The target was a globin domain-containing protein from Planctomycetia.

Target sequence: MMNIHQSLQRILEAKDQLASMFYEHFLTQYPEYRPLFDRVDFSRQQVLLTTTLMIVERFDSSPSPAVEQYLQYLGTKHHQLEIPRFAFDQWIEAMLTTMQRFHGDDWSEDLAQQWRAAIENARDRMFQGYEERMTV

Starting nanobody (VHH) binder, numbered sequentially rather than by an antibody scheme: QVQLQESGGGLVQAGGSLRLSCAASGRTFSIINVAWFRQTPGKEREFVAAINWILGITLYADSVKGRLTISRGNAKNTVSLQMNVLKPDDTAVYYCAAISIEDLDIKDYWGQGTQVTVSS

Here is the predicted structure of the unmutated complex.
Amino acid sequence: MMNIHQSLQRILEAKDQLASMFYEHFLTQYPEYRPLFDRVDFSRQQVLLTTTLMIVERFDSSPSPAVEQYLQYLGTKHHQLEIPRFAFDQWIEAMLTTMQRFHGDDWSEDLAQQWRAAIENARDRMFQGYEERMTV
Amino acid sequence: QVQLQESGGGLVQAGGSLRLSCAASGRTFSIINVAWFRQTPGKEREFVAAINWILGITLYADSVKGRLTISRGNAKNTVSLQMNVLKPDDTAVYYCAAISIEDLDIKDYWGQGTQVTVSS
Repeated sequence: MMNIHQSLQRILEAKDQLASMFYEHFLTQYPEYRPLFDRVDFSRQQVLLTTTLMIVERFDSSPSPAVEQYLQYLGTKHHQLEIPRFAFDQWIEAMLTTMQRFHGDDWSEDLAQQWRAAIENARDRMFQGYEERMTV
Repeated sequence: QVQLQESGGGLVQAGGSLRLSCAASGRTFSIINVAWFRQTPGKEREFVAAINWILGITLYADSVKGRLTISRGNAKNTVSLQMNVLKPDDTAVYYCAAISIEDLDIKDYWGQGTQVTVSS
């Protein structure tokens, strides 16, 4: 069946489709996060989201200090925006729901577990940006 | 593919300044992030500073507290690390690292390092 790398390839080949689906779902379910996007170019935000998924998959398959530091950078940025840690769990569930809808019949419990583990590991590395002494 | 070459290292007295440069060649349009790391013998590599290639946003380790400044260099496809008020503790090999997006994949690249030695 499809693995995380193949799932990511299909997501990237569909360009903005998954990112569009995600933000519609996420911001409908959690309207309290809409102000974070008030002055955001959504085309750029969609690219940043798919880039983040690429980093997550790379961190899961073959981490390196440079990839790890990028995740810590992302964590520091979210901390500066005062995003609470529980929002990451809300993000994860919304993303997995979105991926299920995107992949349809090719989605499996095994693929869901692979993505969840990868995203949770990346989240944990991002949380070091909440705790570390880093400055912007 | 991306190649990175550091330059600008050397010997300097405490309180002095150095400017390191990282020149990128190859598929440089794919770079999304460039970071400097440093390493002393017997220790793991330590993050120093990073710049997001697309957004221009910078990040610094607290240990370098405004003494070091990362920026785009004057030459195309370069990143600079301006190092001021140098201390003996800044003595290390400094490495440039890049993350790029290539063929729907994330790649990282490293230079060979440049030695910085700060004498007391």

All structures and outcomes below are computational predictions, and none was measured in a laboratory.

## Mutant 1: L59F/D108K

L59F/D108K made the binder far less likely to bind, by the model. No reliable complex emerged. In the parent sequence, CDR2 Leu59 lay against target Tyr73, Thr76 and Met134, while CDR3 Asp108 formed a salt bridge with target Arg58 and a hydrogen bond to Ser64. Lysine may have replaced that attraction with repulsion, although neither mutation was tested alone.

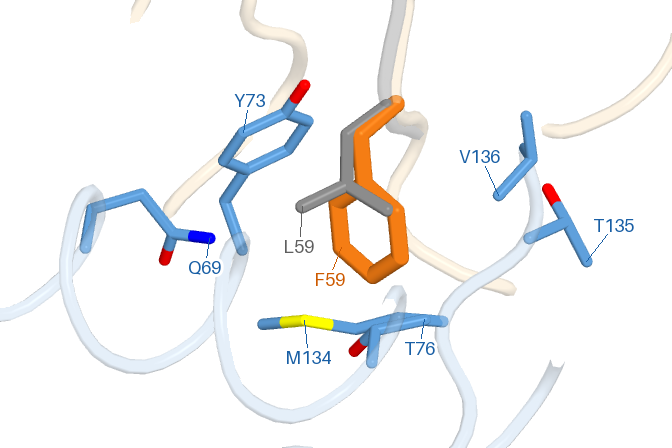
L59F laid onto the parent's pose near target Tyr73, Thr76 and Met134, with the old side chain gray, the new one orange and target residues blue. Dashes in these pictures mark polar contacts in a single prediction; some don't hold up in repeat predictions, and the text doesn't count them.

## Mutant 2: K107L

K107L performed about as well as the parent sequence in silico and was not kept. Lysine and leucine at this CDR3 position both only grazed target Arg58, which probably explains why removing the charge mattered so little.

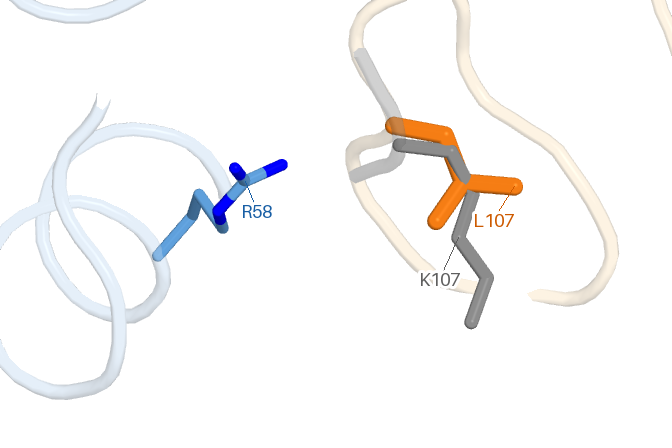
K107L beside target Arg58.

## Mutant 3: I57V/L59V/L104K/D108L

I57V/L59V/L104K/D108L was expected to hurt greatly, and the binder could not be placed with confidence. The valines shortened CDR2 side chains that had rested on target Tyr73. In CDR3, lysine put a charge where Leu104 had met target Leu12, and leucine removed the carboxylate that paired with target Arg58. Any of these could have contributed.

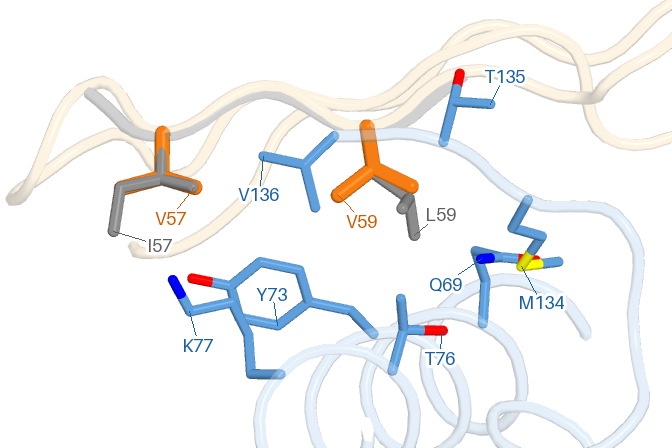
L59V and I57V laid onto the parent's pose near target Tyr73, Thr76 and Met134.

## Mutant 4: N52G/I54R/A97Y/L104E

N52G/I54R/A97Y/L104E underperformed severely in silico, yielding no dependable structure. Binder Asn52 (CDR2) had brushed target Tyr70 and Tyr73, and Ala97 (CDR3) had brushed target Ala66, where tyrosine may not have fitted. I54R added a positive charge where the CDR2 backbone bonded to target Arg44, and L104E added a negative one beside hydrophobic target Leu12. Their effects could not be separated.

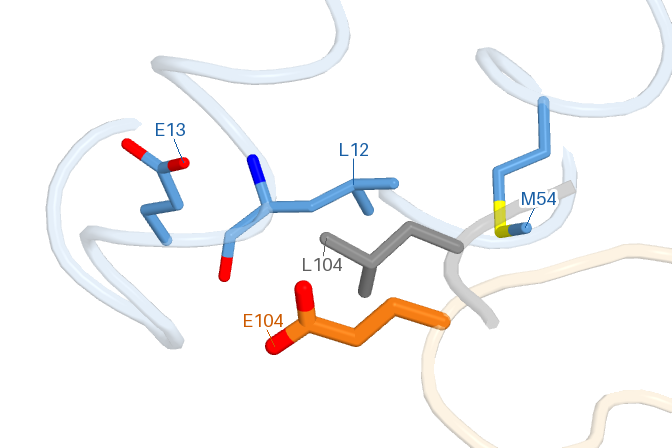
L104E with target Leu12, Glu13 and Met54.

## Mutant 5: N52I/I106Y

With N52I/I106Y, the model judged binding much less likely. It found no convincing arrangement of the chains. Binder Ile106 in CDR3 had nestled against target Met54, Ile55 and Arg58, with its backbone hydrogen-bonded to Arg58. Tyrosine may have been too bulky there, though the simultaneous change at the lightly engaged binder Asn52 left the cause open.

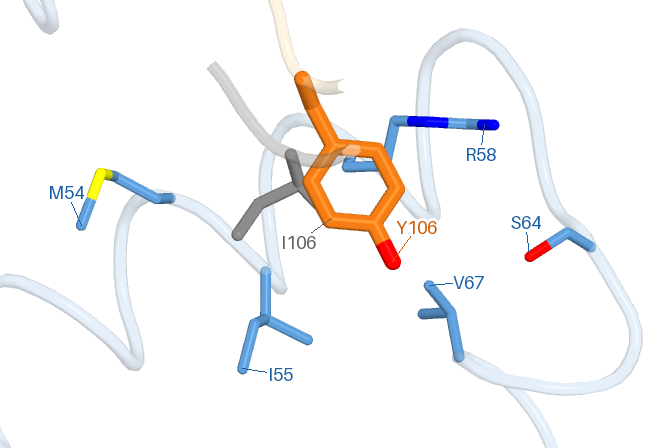
I106Y among target Met54, Ile55 and Arg58.

## Mutant 6: I54M/I106Y

I54M/I106Y also fell far short of the parent sequence in silico. The complex was again uncertain. Binder Ile54 had reached target Arg44 through its backbone, a bond that methionine could in principle preserve. Suspicion therefore fell on I106Y, shared with mutant 5, although it was never isolated.

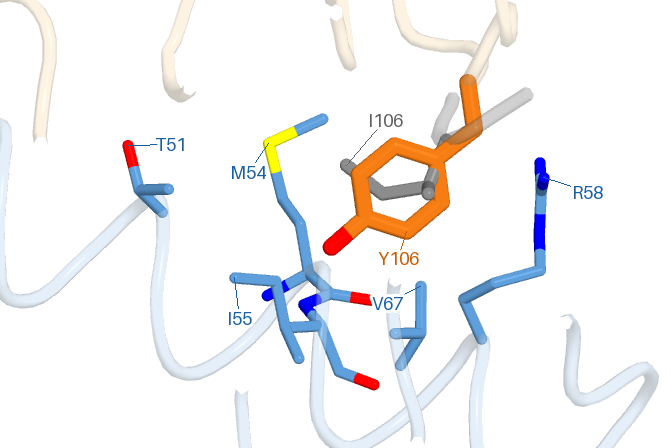
I106Y with target Thr51, Met54, Ile55 and Arg58.

## Mutant 7: L104N

L104N made the binder far more likely to bind, by the model, and this mutant became the parent sequence. Binder Asn104 kept leucine's contact with target Leu12 and added a backbone hydrogen bond to target Gln9. Because that bond used the main chain, the small, neutral asparagine may have helped by letting CDR3 settle differently. Polarity alone was not an established explanation, since lysine and glutamate here had appeared only in poorly performing combinations.

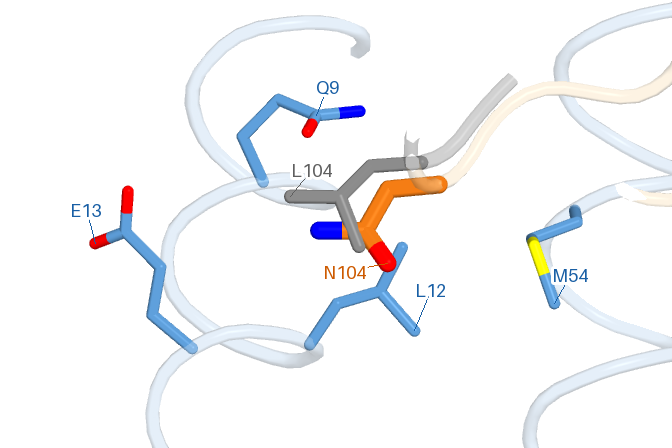
L104N near target Gln9 and Leu12.

## Mutant 8: N33D/I101L

N33D/I101L was expected to hurt substantially relative to the new parent sequence. In CDR1, Asp33 preserved asparagine's hydrogen bond to target Gln69 and its contact with Tyr70. In CDR3, Leu101 still touched target Met54 but lost Thr51, while binder Ile57 gained contact with target Lys77. These modest shifts did not explain so large a decline; an unpaired charge at binder position 33 was one possible cost.

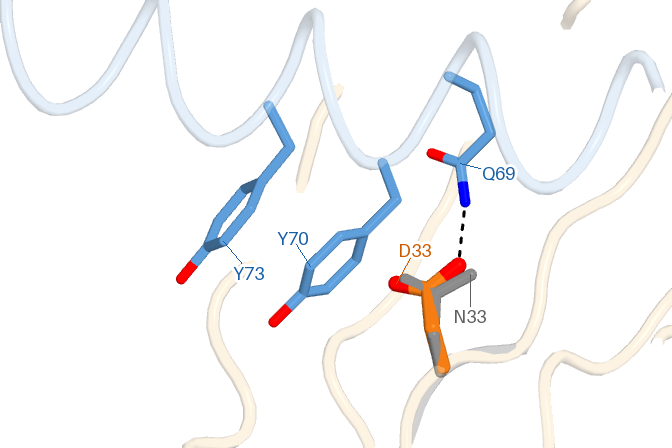
N33D with target Gln69, Tyr70 and Tyr73.

## Mutant 9: I32L/I99F

I32L/I99F underperformed by a wide margin in silico, with no trustworthy binding geometry. In the parent sequence, CDR1 Ile32 leaned on target Tyr70, and CDR3 Ile99 covered target Ala66 and Val67. A rigid phenyl ring may have crowded this surface, but a cost from I32L could not be excluded.

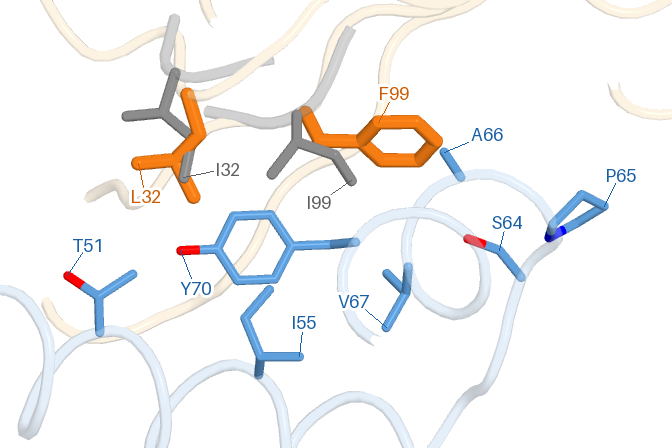
I99F and I32L laid onto the parent's pose near target Ala66, Val67 and Tyr70.

## Mutant 10: I99L

I99L alone was expected neither to help nor to hurt, and the parent sequence stood. Binder Leu99 retained target Ala66 and Val67 and also reached Tyr70. Meanwhile, binder Ile32 lost Tyr70 and binder Ile57 gained target Lys77. The site apparently accepted either of these equally sized aliphatic side chains.

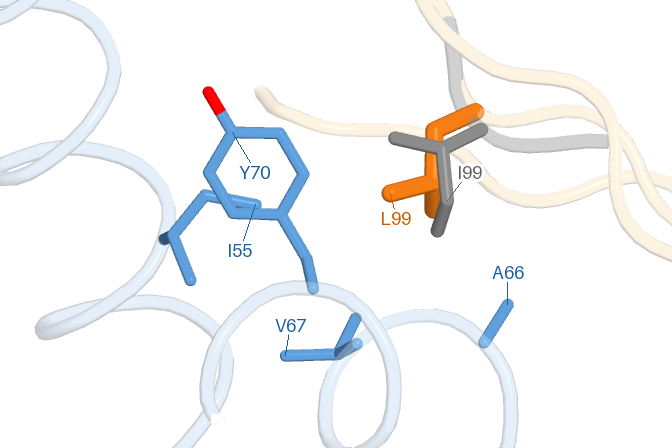
I99L against target Ala66, Val67 and Tyr70.

## Mutant 11: I54Y

After I54Y, the binder was about as likely to bind as before, by the model, and the mutation was not adopted. The backbone hydrogen bond from binder position 54 to target Arg44 disappeared, and tyrosine found no consistent partner. Binder Asn52 also lost contact with target Tyr73. Neither interaction seemed essential.

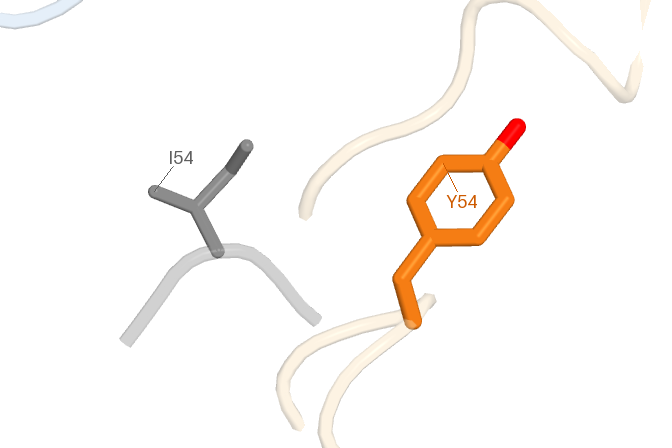
I54Y with the old binder laid onto the new pose and no target residue close enough to be drawn.

## Mutant 12: N52M/L59Y

N52M/L59Y roughly matched the parent sequence in silico and was set aside. Binder Met52 added target Tyr70 to the existing Tyr73 contact, while binder Tyr59 kept target Tyr73 and Met134 but lost Thr76. Binder Asn33 lost its hydrogen bond to target Gln69, and binder Ile57 no longer lay against Tyr73. Gains and losses may have cancelled. Tolerance of tyrosine here argued against blaming ring size at position 59 for mutant 1.

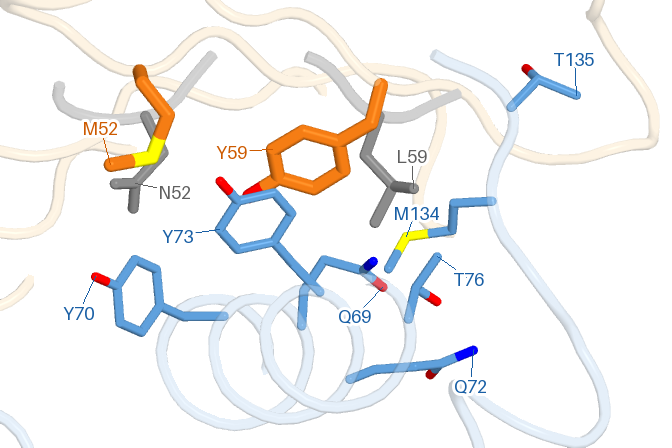
L59Y and N52M near target Tyr70, Tyr73, Thr76 and Met134.

## Mutant 13: L55E/I57S

L55E/I57S outperformed the parent sequence in silico and replaced it, carrying L104N forward. Binder Leu55 and Ile57 had both made nonpolar contact with target Tyr73, and the Ile57 backbone had hydrogen-bonded to it. Glu55 and Ser57 each formed a hydrogen bond with that tyrosine instead. Polar groups plausibly suited its hydroxyl and the nearby positive target Lys77, but the credit belonged to the pair.

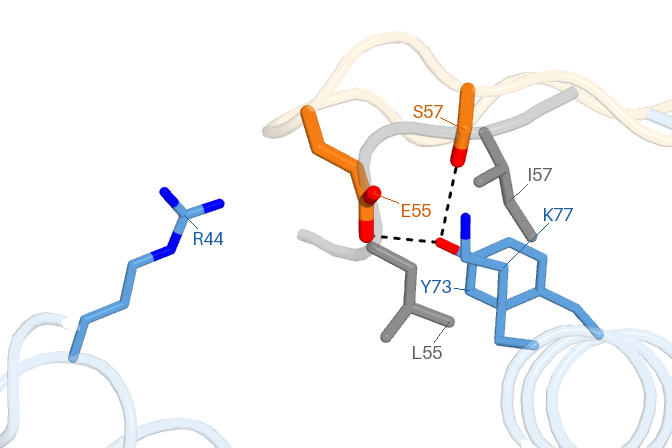
L55E and I57S near target Arg44, Tyr73 and Lys77, with the old binder laid onto the new pose.

## Mutant 14: D108P

D108P left the binder less likely to bind, by the model. Proline gave up the salt bridge to target Arg58 and the hydrogen bond to Ser64, only skimming Ser64 and Ala66. Binder Asp105 paired with Arg58 instead, apparently without fully compensating. This single mutation supported a role for the acid at position 108, consistent with mutants 1 and 3, although proline may also have constrained the backbone.

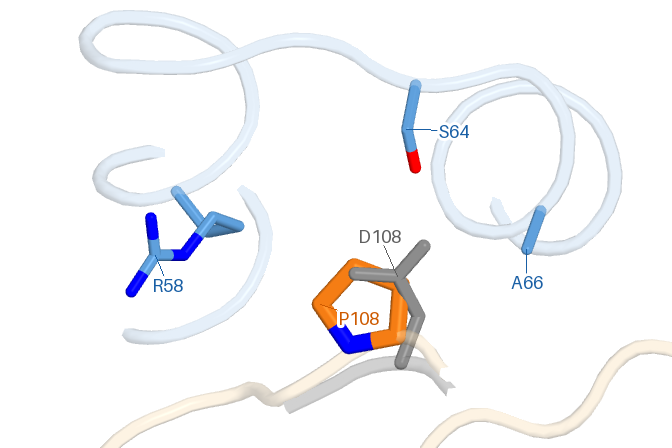
D108P near target Arg58, Ser64 and Ala66.

## Mutant 15: I99L

I99L, now in the parent sequence containing L55E/I57S, again made no appreciable difference in silico and was not retained. Both isoleucine and leucine touched target Ala66, Val67 and Tyr70, suggesting that they filled the site equally well.

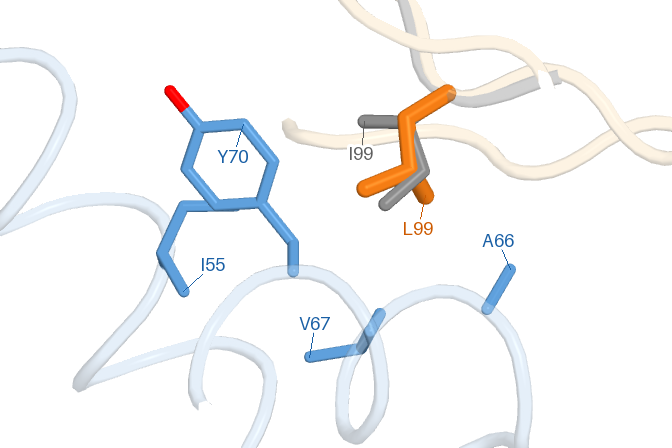
I99L with target Ile55, Ala66, Val67 and Tyr70.

## Mutant 16: L59I

L59I was expected to have little effect, so the parent sequence was unchanged. Binder Leu59 had spanned target Tyr73, Thr76, Met134 and Thr135, whereas isoleucine kept only Tyr73. That tyrosine, also retained by binder Tyr59 in mutant 12, may have been the contact that mattered most.

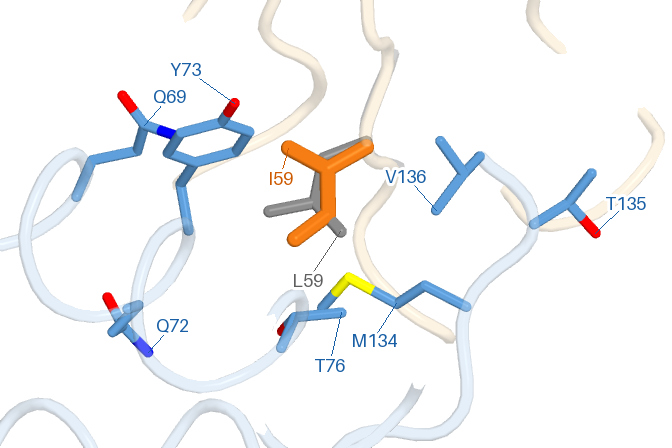
L59I near target Tyr73, Thr76, Met134 and Thr135.

## Mutant 17: I54L/G56D/I99L/D108E

I54L/G56D/I99L/D108E was expected to help, and all four mutations were kept. Where binder Ile54 had only grazed target Arg44, Leu54 formed a backbone hydrogen bond to it and rested against target Leu48 and Thr51. Binder Asp56, like glycine, had no stable partner, and Leu99 preserved isoleucine's contacts. The longer Glu108 maintained the bonds to target Arg58 and Ser64 while reaching Ala66.

Elsewhere, binder Glu55 gained target Leu48, and the Asn104 backbone bond to target Gln9, absent from the parent's prediction, returned. Binder Ile32 and Tyr60 lost contact with target Tyr70 and Val136, respectively. Because I99L had been neutral alone, Leu54 and Glu108 were plausible contributors, but neither was isolated.

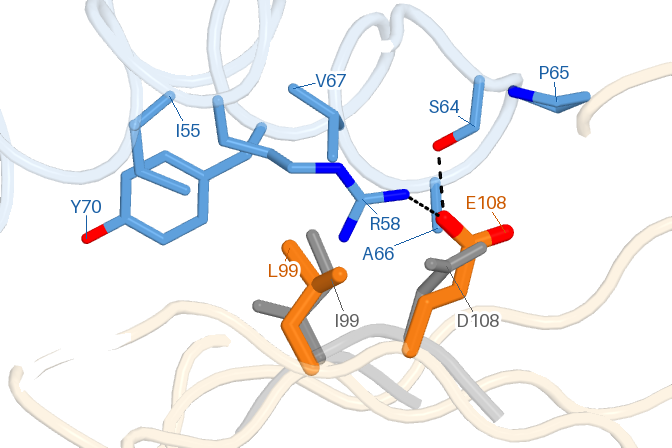
I99L and D108E near target Arg58, Ser64, Ala66, Val67 and Tyr70.

## Design summary

Mutant 17 was the best design overall. It carried I54L/L55E/G56D/I57S/I99L/L104N/D108E, had a confidently modelled interface and far outperformed the starting nanobody in silico.

Final sequence: QVQLQESGGGLVQAGGSLRLSCAASGRTFSIINVAWFRQTPGKEREFVAAINWLEDSTLYADSVKGRLTISRGNAKNTVSLQMNVLKPDDTAVYYCAALSIEDNDIKEYWGQGTQVTVSS

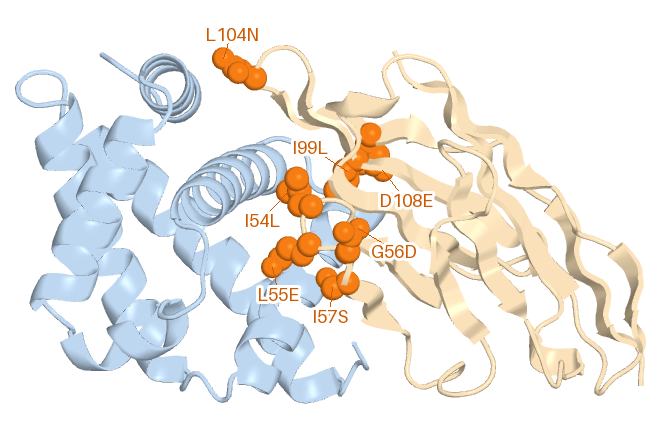
The final complex, with the target pale blue, the binder pale orange and side chains that differ from the start shown as orange spheres.

In CDR3, the predictions favored an acid at binder position 108 facing target Arg58 and Ser64, and asparagine at 104 beside target Gln9 and Leu12, the only mutation to help on its own. Medium aliphatic side chains suited the rest: isoleucine or leucine at 99 over target Ala66, Val67 and Tyr70, and isoleucine at 101 and 106 around target Met54.

In CDR2, they favored surrounding target Tyr73 with hydrogen-bonding side chains at binder positions 55 and 57 and a hydrophobic one at 59. In the final model, binder Glu55 also formed a salt bridge with target Lys77, and Leu54 covered target Leu48 and Thr51. CDR1 Asn33 engaged target Gln69 and Tyr70. The framework contributed too, although it was never varied: binder Phe37 and Trp110 met target Pro65, Phe47 met Gln69 and Met134, and Tyr60 made a main-chain hydrogen bond with Thr135.

The predictions argued most directly against removing the acid at binder position 108. Aromatic rings at 99 or 106, charges at 104, and the N33D/I101L pair were also best avoided, though that evidence came only from combined mutations.